# A helical minibinder against a lipocalin-like protein

The target is a lipocalin-like domain-containing protein from Flavobacteriaceae. Its binding site consists mostly of loops, with a few residues contributed by strands.

Target sequence: MKYKYCFLLLFLILINCAKSNEPIVSNETLIVGKWELTEAYISAGGPQYWIDVENGHDIDFLENVTFSSSRFTECTTGTFSIIENKLLLKYNCQDFNSEYENEQGYITYDLEFYSDYFIVSPTSGPICIEGCSYKYQKK

The starting design is an 84-residue minibinder: NREERIYRKFDKFLREPYSLVRQEVFKLKERDPEEAREFAERSREYLKRYAEYYAERQNAPELAEELKELVDELFDELLEELLQ

Folding the sequences together gives this model.
């Protein structure tokens, strides 16, 4: 009887730990900081799993809702916003077009934010047919 | 011209997904070369379906076969590298 209650307490602790891994509501303040692309979820005909990305690009989000990123050598800066768990990026270089933009000139993603990483899934431009996602780790 | 622009945009777009596939193929090769080849072939077929989808989204479905050829060129080179 004593060990039965100990097992129940352990189980409850595990449930609480799993709840701490749920995404949180994100905003422009929580995403401020430096992040690196570290994983990609690809479904290109193989096992659908997260692969490690070597030498992934960086994104630096600033408090003034600007960002810098090494993703595109032609343009490394722009502005961002977060609306209803969507991340919107607008690169600010003249004549720059990454081909990922929607008709309004924004690159858009569904955003899942966690304390030390976030996951984006493209919602504008060339979208993966079977879905793809990219994970950024806090640096 | 419009068709040439679509072709260049697609080629430019392919660089990121191809680079991720290539990285994974060479990791798989170290473990199981047949698994690496199979992954590369499945990735080729996926990106060819994407080429068709992209051509349709650009209102240029007649370009789908040319865009698929770009994918095939990339993967033919990749498979040749795996044999070395």
């Amino acid at each position: 009887m004593k060990y039965k209650y100990c097992f129940l307490l352990l189980f409850l602790i595990l449930i609480n730990c799993a709840k701490s891994n749920e995404p949180i509501v994100s905003n422009e303040t929580l995403i401020v900081g430096k992040w690196e692309l570290t994983e990609a979820y690809i479904s290109a005909g193989g096992p659908q799993y997260w692969i490690d990305v070597e030498n992934g690009h960086d994104i630096d989000f600033l408090e003034n809702v600007t960002f810098s990123s090494s993703r595109f050598t032609e343009c490394t800066t722009g502005t961002f916003s977060i609306i209803e768990n969507k991340l919107l990026l607008k690169y600010n270089c003249q004549d720059f077009n990454s081909e990922y933009e929607n008709e309004q000139g924004y690159i858009t993603y569904d955003l899942e934010f966690y304390s030390d990483y976030f996951i984006v899934s493209p919602t504008s431009g060339p979208i993966c047919i079977e879905g793809c996602s990219y994970k950024y780790q806090k640096k | 011209n419009r068709e040439e622009r679509i072709y260049r945009k697609f080629d430019k777009f392919l660089r990121e997904p191809y680079s991720l596939v290539r990285q994974e193929v060479f990791k798989l090769k170290e473990r199981d070369p047949e698994e690496a080849r199979e992954f590369a072939e499945r990735s080729r077929e996926y990106l060819k379906r994407y080429a068709e989808y992209y051509a349709e989204r650009q209102n240029a479905p007649e370009l789908a076969e040319e865009l698929k050829e770009l994918v095939d060129e990339l993967f033919d080179e990749l498979l040749e590298e795996l044999l070395q």

The binder's first helix runs from target Glu99 and Tyr100 to the stretch between target Tyr49 and Glu54. Its second helix meets two target loops, one around Gly45 and the other around Pro126 and Ile129.

All structures and binding outcomes here are computed predictions, and none has been measured. Each variant is built from, and compared with, the best design so far, called the incumbent.

## The two contact helices

Engineered into the starting design, K9E+Q23R+Y53W greatly loosens predicted binding. Binder Lys9 originally forms a salt bridge with target Glu99, binder Gln23 hydrogen-bonds to the backbone of target Asp52 and Glu54, and binder Tyr53 rests on target Ile129. The variant cannot be placed reliably. Repulsion between the new glutamate and target Glu99 is plausible, but no single edit can be blamed.

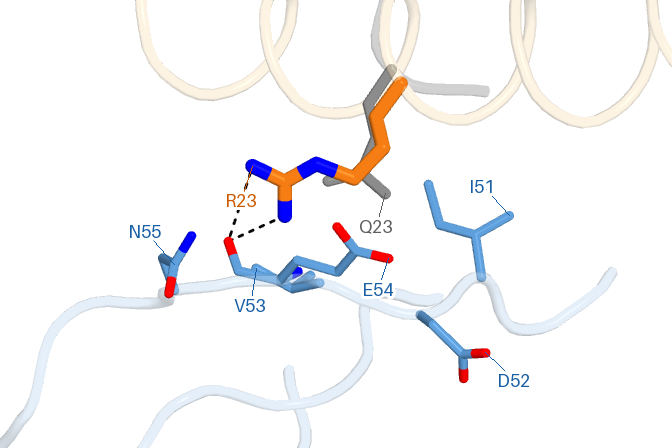
Q23R beside target Ile51 through Asn55, with the old side chain gray, the new one orange and target residues blue. The close-ups each come from a single predicted structure, whose polar contacts are dashed; the text goes by what most predictions agree on, which may be fewer bonds.

Scoring E16L+F39L+Y46H suggests poorer binding. Leucine cannot reproduce binder Glu16's salt bridge to target Arg71 or its hydrogen bond to target Tyr100. The other edits alter binder Phe39, which touches target Gly46, and binder Tyr46, which spans target Ala44 and Glu130 and hydrogen-bonds to the backbone of target Ile129. The new contacts are uncertain, and the edits are dropped.

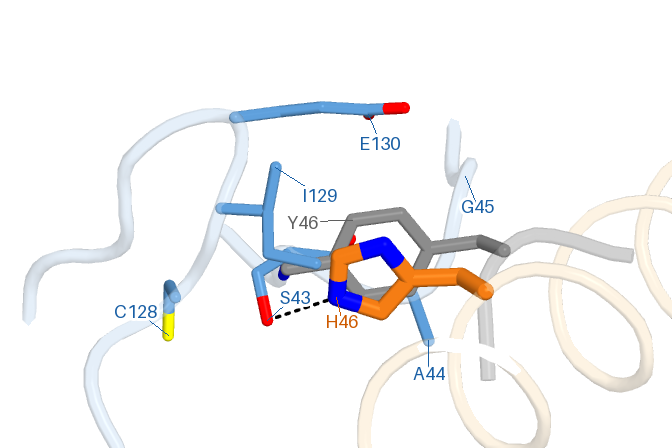
Y46H between target Ser43 to Gly45 and Cys128 to Glu130.

Variant E24Q+R42G+Y50F has lower predicted affinity than the incumbent. Binder Gln24 keeps target Ile51 but loses both the hydrogen bond and the packing with target Tyr49. Binder Gly42 only grazes the loop that arginine held through the backbone of target Gly45, while binder Phe50 retains target Pro126 but leaves Ile129. A new salt bridge from binder Lys27 to target Glu54 apparently does not compensate.

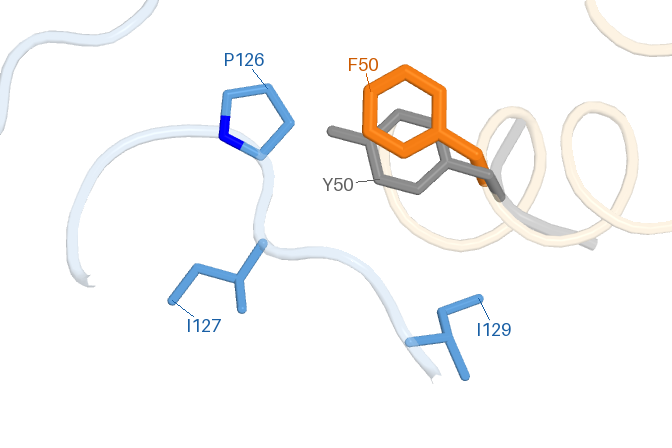
Y50F near target Pro126, Ile127 and Ile129.

Relative to the incumbent, F13N+L20F+Y46Q makes the modelled interaction much weaker. It removes the rings of binder Tyr46 and Phe13, the latter lying against target Tyr100 and Pro126. It also enlarges binder Leu20, which sits on target Ala40 and Val53. Lost packing or crowding could contribute, though no dependable bound structure emerges. The starting design remains the incumbent.

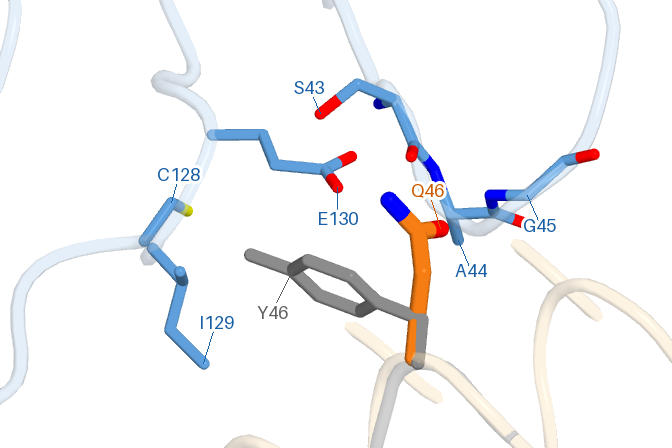
Y46Q laid onto the earlier design's pose, with target Ser43 to Gly45 and Cys128 to Glu130.

## Helix 1 and the target's tyrosines

Introduced into the incumbent, P17Q+K27R+N59G tightens predicted binding. Binder Pro17 has no steady partner, whereas Gln17 hydrogen-bonds to target Tyr134. Removing proline may also steady the helix. Binder Arg27 gives up lysine's salt bridge to target Asp52, and binder position 59, in a loop, has no lasting contact before or after. Elsewhere, binder Arg8, Lys9 and Lys12 gain interactions with target Glu99. The glutamine is an attractive explanation, but it is not tested alone. All three edits are carried forward.

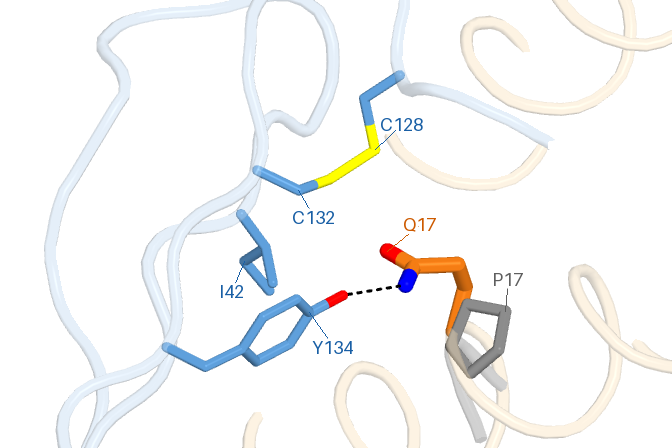
P17Q with target Ile42, Cys128, Cys132 and Tyr134.

Evaluating E24I predicts far poorer binding. Binder Glu24 lies against target Tyr49 and Ile51 and hydrogen-bonds to the tyrosine, while the isoleucine variant has no reliable placement. A branched hydrocarbon cannot make that bond, which the earlier glutamine also lost, so the bond probably matters. Glutamate stays.

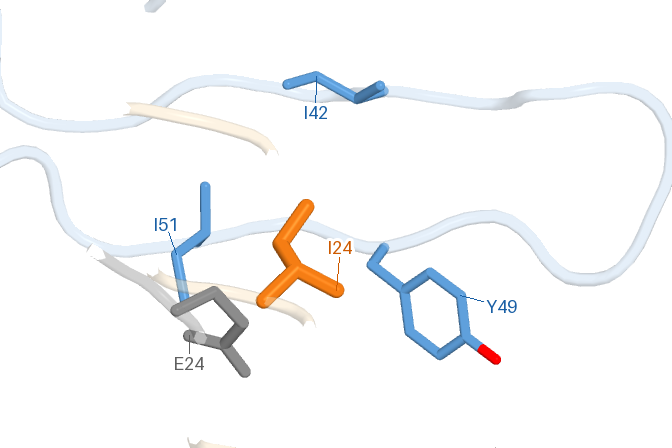
E24I with target Ile42, Tyr49 and Ile51.

## Helix 2 and the target's Ile129 loop

With Y50F alone on the binder, predicted affinity rises. In the incumbent, binder Tyr50 hydrogen-bonds to the backbone of target Ile127 and contacts target Ile127, Cys128 and Ile129. Phenylalanine gives up the bond and settles against target Pro126, Ile127 and Ile129, a nonpolar patch that may suit a ring without a hydroxyl. The edit is kept. Its earlier appearance in a losing combination shows why a group's result cannot be assigned to each member.

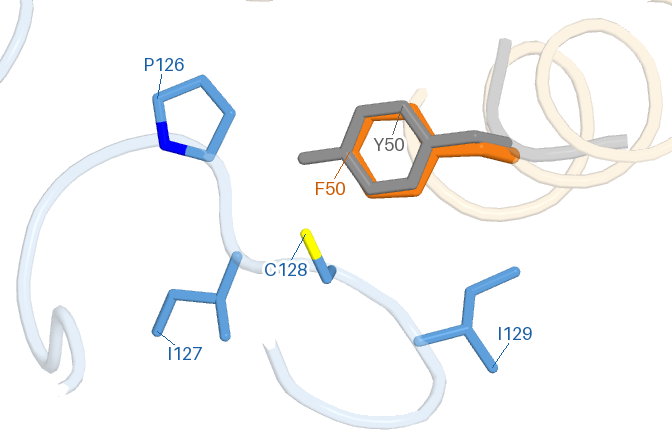
Y50F against target Pro126 through Ile129.

Compared with the incumbent, Y53H leaves the modelled interaction about as strong. Either ring rests on target Ile129, so this contact seems not to require tyrosine specifically. With no clear gain, the incumbent stands.

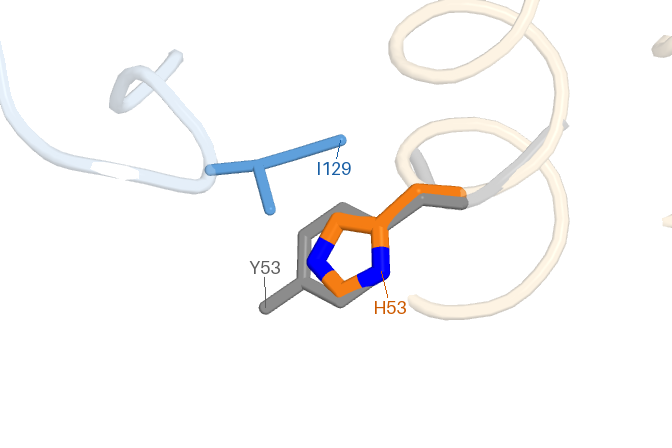
Y53H beside target Ile129.

## The target's strands and Gly45 loop

Built into the incumbent, K12H+L20Y+R42I sharply loosens predicted binding. Binder His12 keeps target Glu99 but loses lysine's contacts with target Phe72 and Tyr100. Binder Tyr20 adds target Leu37 and Tyr134 to leucine's partners, Ala40, Ile42 and Val53. Binder position 42 shifts from target Gly45 to Ala44. Both variants with an aromatic residue at binder position 20 fare badly, hinting at a size limit, although neither isolates it.

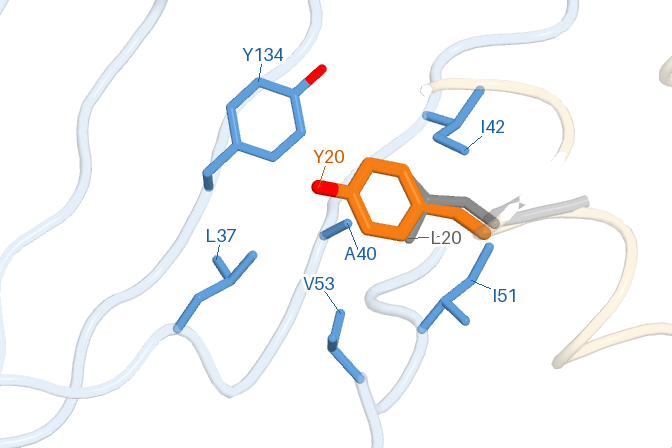
L20Y among target Leu37, Ala40, Ile42, Ile51, Val53 and Tyr134.

Scoring R42H suggests weaker binding. Like isoleucine, histidine touches target Ala44 in place of Gly45. Binder Tyr46 loses its own contact with that alanine, so histidine may be displacing a useful neighbor. Binder Ser43 gains a backbone hydrogen bond to the same alanine, apparently too little to offset the change.

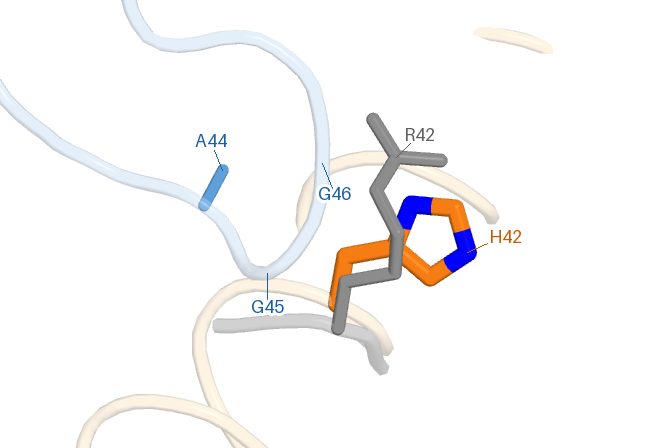
R42H beside target Ala44, Gly45 and Gly46.

Variant R42N roughly matches the incumbent in predicted affinity. Asparagine preserves the contact with target Gly45, and binder Ser43 again bonds to target Ala44. Where this side chain sits therefore seems more important than its charge. Arginine is retained.

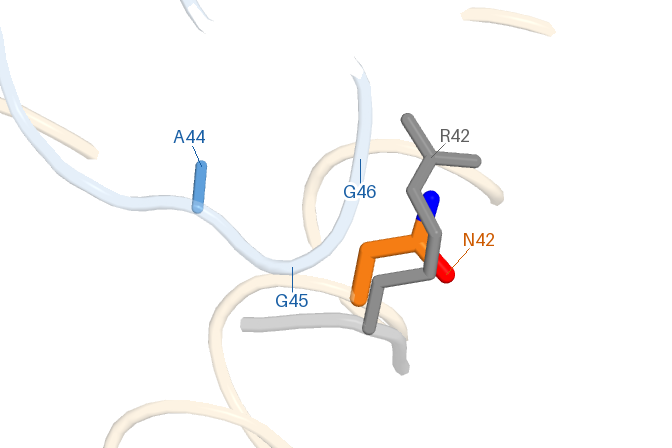
R42N beside target Ala44, Gly45 and Gly46.

## The target's Glu99 loop and the interface margins

Relative to the incumbent, K9R+K12A+F13H makes the predicted interaction stronger. Binder Arg9 hydrogen-bonds to the backbone of target Glu101 as well as Glu99, as its broad guanidinium group allows, though it loses lysine's contact with target Pro126. Binder Ala12 gives up packing against target Phe72 and Tyr100, but still touches Glu99 and bonds to the tyrosine through its own backbone. Binder His13 keeps target Pro126 and releases Cys128. The gain may come from these added hydrogen bonds, and the three edits enter the incumbent together.

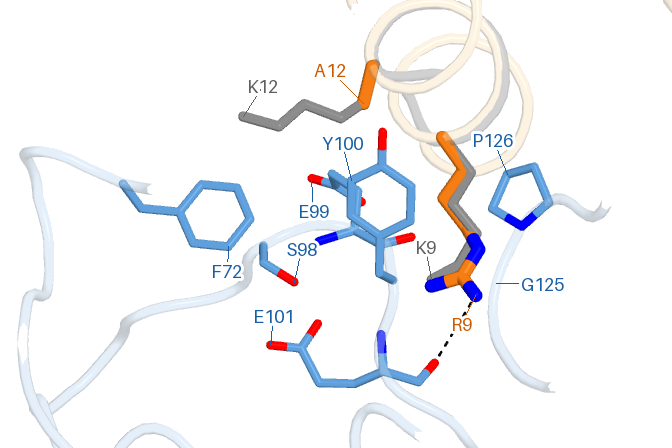
K9R and K12A with target Phe72, Ser98 through Glu101, Gly125 and Pro126.

Engineered into this incumbent, E30K+R42N+Y53H essentially preserves predicted binding. Binder position 30 has no steady target contact with either charge. Binder Asn42 and His53 maintain the contacts with target Gly45 and Ile129, respectively, although binder Phe50 loses target Ile127. The edits are not adopted.

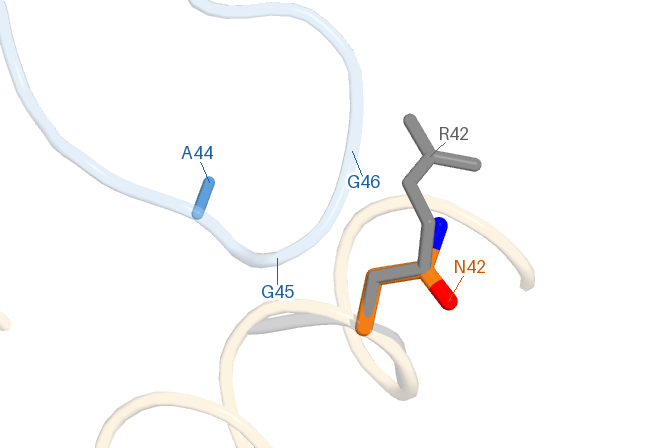
R42N, from E30K+R42N+Y53H, with target Ala44 through Gly46.

Evaluating E3K+R42N+Y53H predicts nearly unchanged binding. Binder position 3 likewise has no steady partner, and the shared edits behave as before. Binder Arg8 loses its packing against target Glu99 at little apparent cost. The incumbent stands.

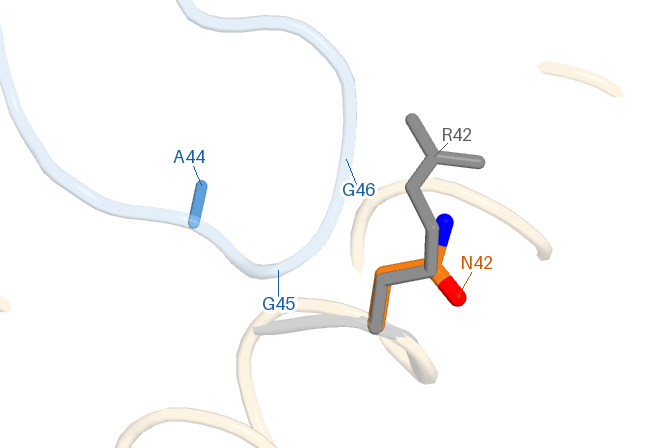
R42N, from E3K+R42N+Y53H, with target Ala44 through Gly46.

## Along the binding face of helix 1

Variant Q23L+R49Q+Y54L has far lower predicted affinity than the incumbent. Leucine cannot supply binder Gln23's hydrogen bonds to the backbone of target Asp52 and Glu54. Binder Tyr54 rests on target Pro126 in the incumbent, whereas binder Arg49 only brushes target Ile129. The two leucine edits are thus the likelier causes, but the variant's placement is too uncertain to tell.

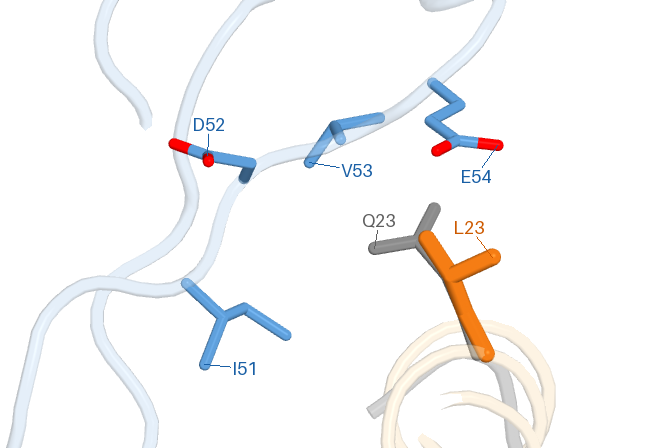
Q23L beside target Ile51 through Glu54.

Against the incumbent, E24H+L47Q+L83N makes the modelled interaction neither clearly stronger nor weaker. Binder His24 keeps the hydrogen bond to target Tyr49 and the packing against Tyr49 and Ile51, suggesting that these matter more than negative charge. Binder Gln47 gains a glancing contact with target Ser43, and binder position 83 remains outside the interface. Binder Gln23 loses part of its hold, while binder Arg27 gains a salt bridge to target Glu54. The incumbent is retained.

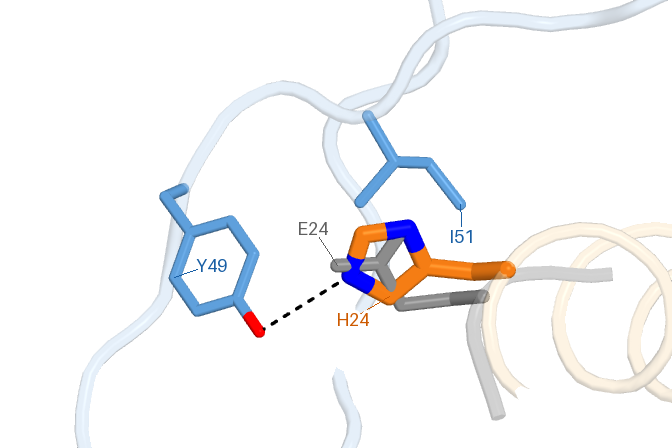
E24H with target Tyr49 and Ile51.

Placed in the incumbent, A12F greatly loosens predicted binding. The ring reaches target Phe72, Glu99 and Tyr100, but alanine's backbone hydrogen bond to that tyrosine disappears. Lysine once touched the same residues, so contacts alone do not explain so large a loss. A rigid ring may fit poorly where a small or flexible side chain is tolerated. Alanine stays.

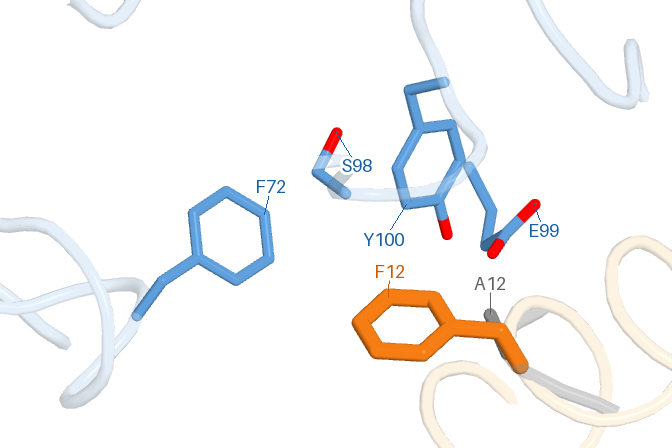
A12F with target Phe72, Ser98, Glu99 and Tyr100.

## The whole interface

The best design carries K9R+K12A+F13H+P17Q+K27R+Y50F+N59G and is predicted to bind far better than the start, with a confidently modelled interface.

Final sequence: NREERIYRRFDAHLREQYSLVRQEVFRLKERDPEEAREFAERSREYLKRFAEYYAERQGAPELAEELKELVDELFDELLEELLQ

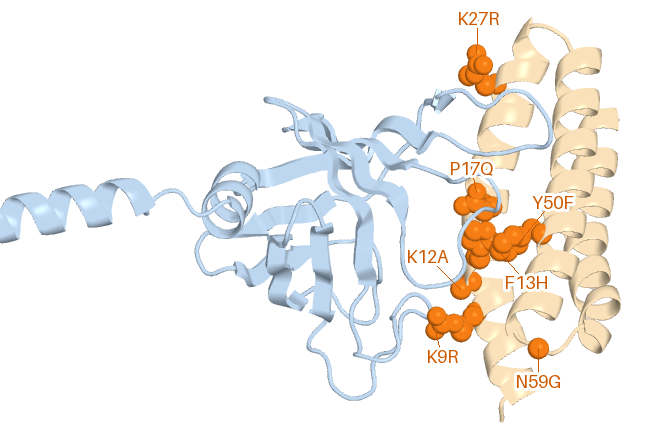
The final complex, with the target pale blue, the binder pale orange and side chains that differ from the start as orange spheres.

On binder helix 1, the predictions favor polar contacts around an aliphatic Leu20, which covers target Ala40, Ile42 and Val53. Binder Arg8, Arg9 and a small Ala12 engage the target's Glu99 loop, with binder His13 against target Pro126. Binder Glu16 pairs with target Arg71, binder Gln17 with target Tyr134, and binder Gln23 with the backbone of target Asp52 and Glu54. Most of these preferences rest on contacts and combined edits. More directly supported is a side chain at binder position 24, glutamate or histidine, that hydrogen-bonds to target Tyr49.

On binder helix 2, they favor rings at positions 46, 50, 53 and 54 against the target loop from Pro126 to Ile129, with phenylalanine preferred to tyrosine at 50. Binder position 42 accepts arginine or asparagine, both of which reach target Gly45. The clearest binder changes to avoid are phenylalanine at 12, isoleucine at 24 and histidine at 42. More tentatively, the predictions also disfavor aromatic bulk at 20 and the replacement of binder Gln23 or Tyr46.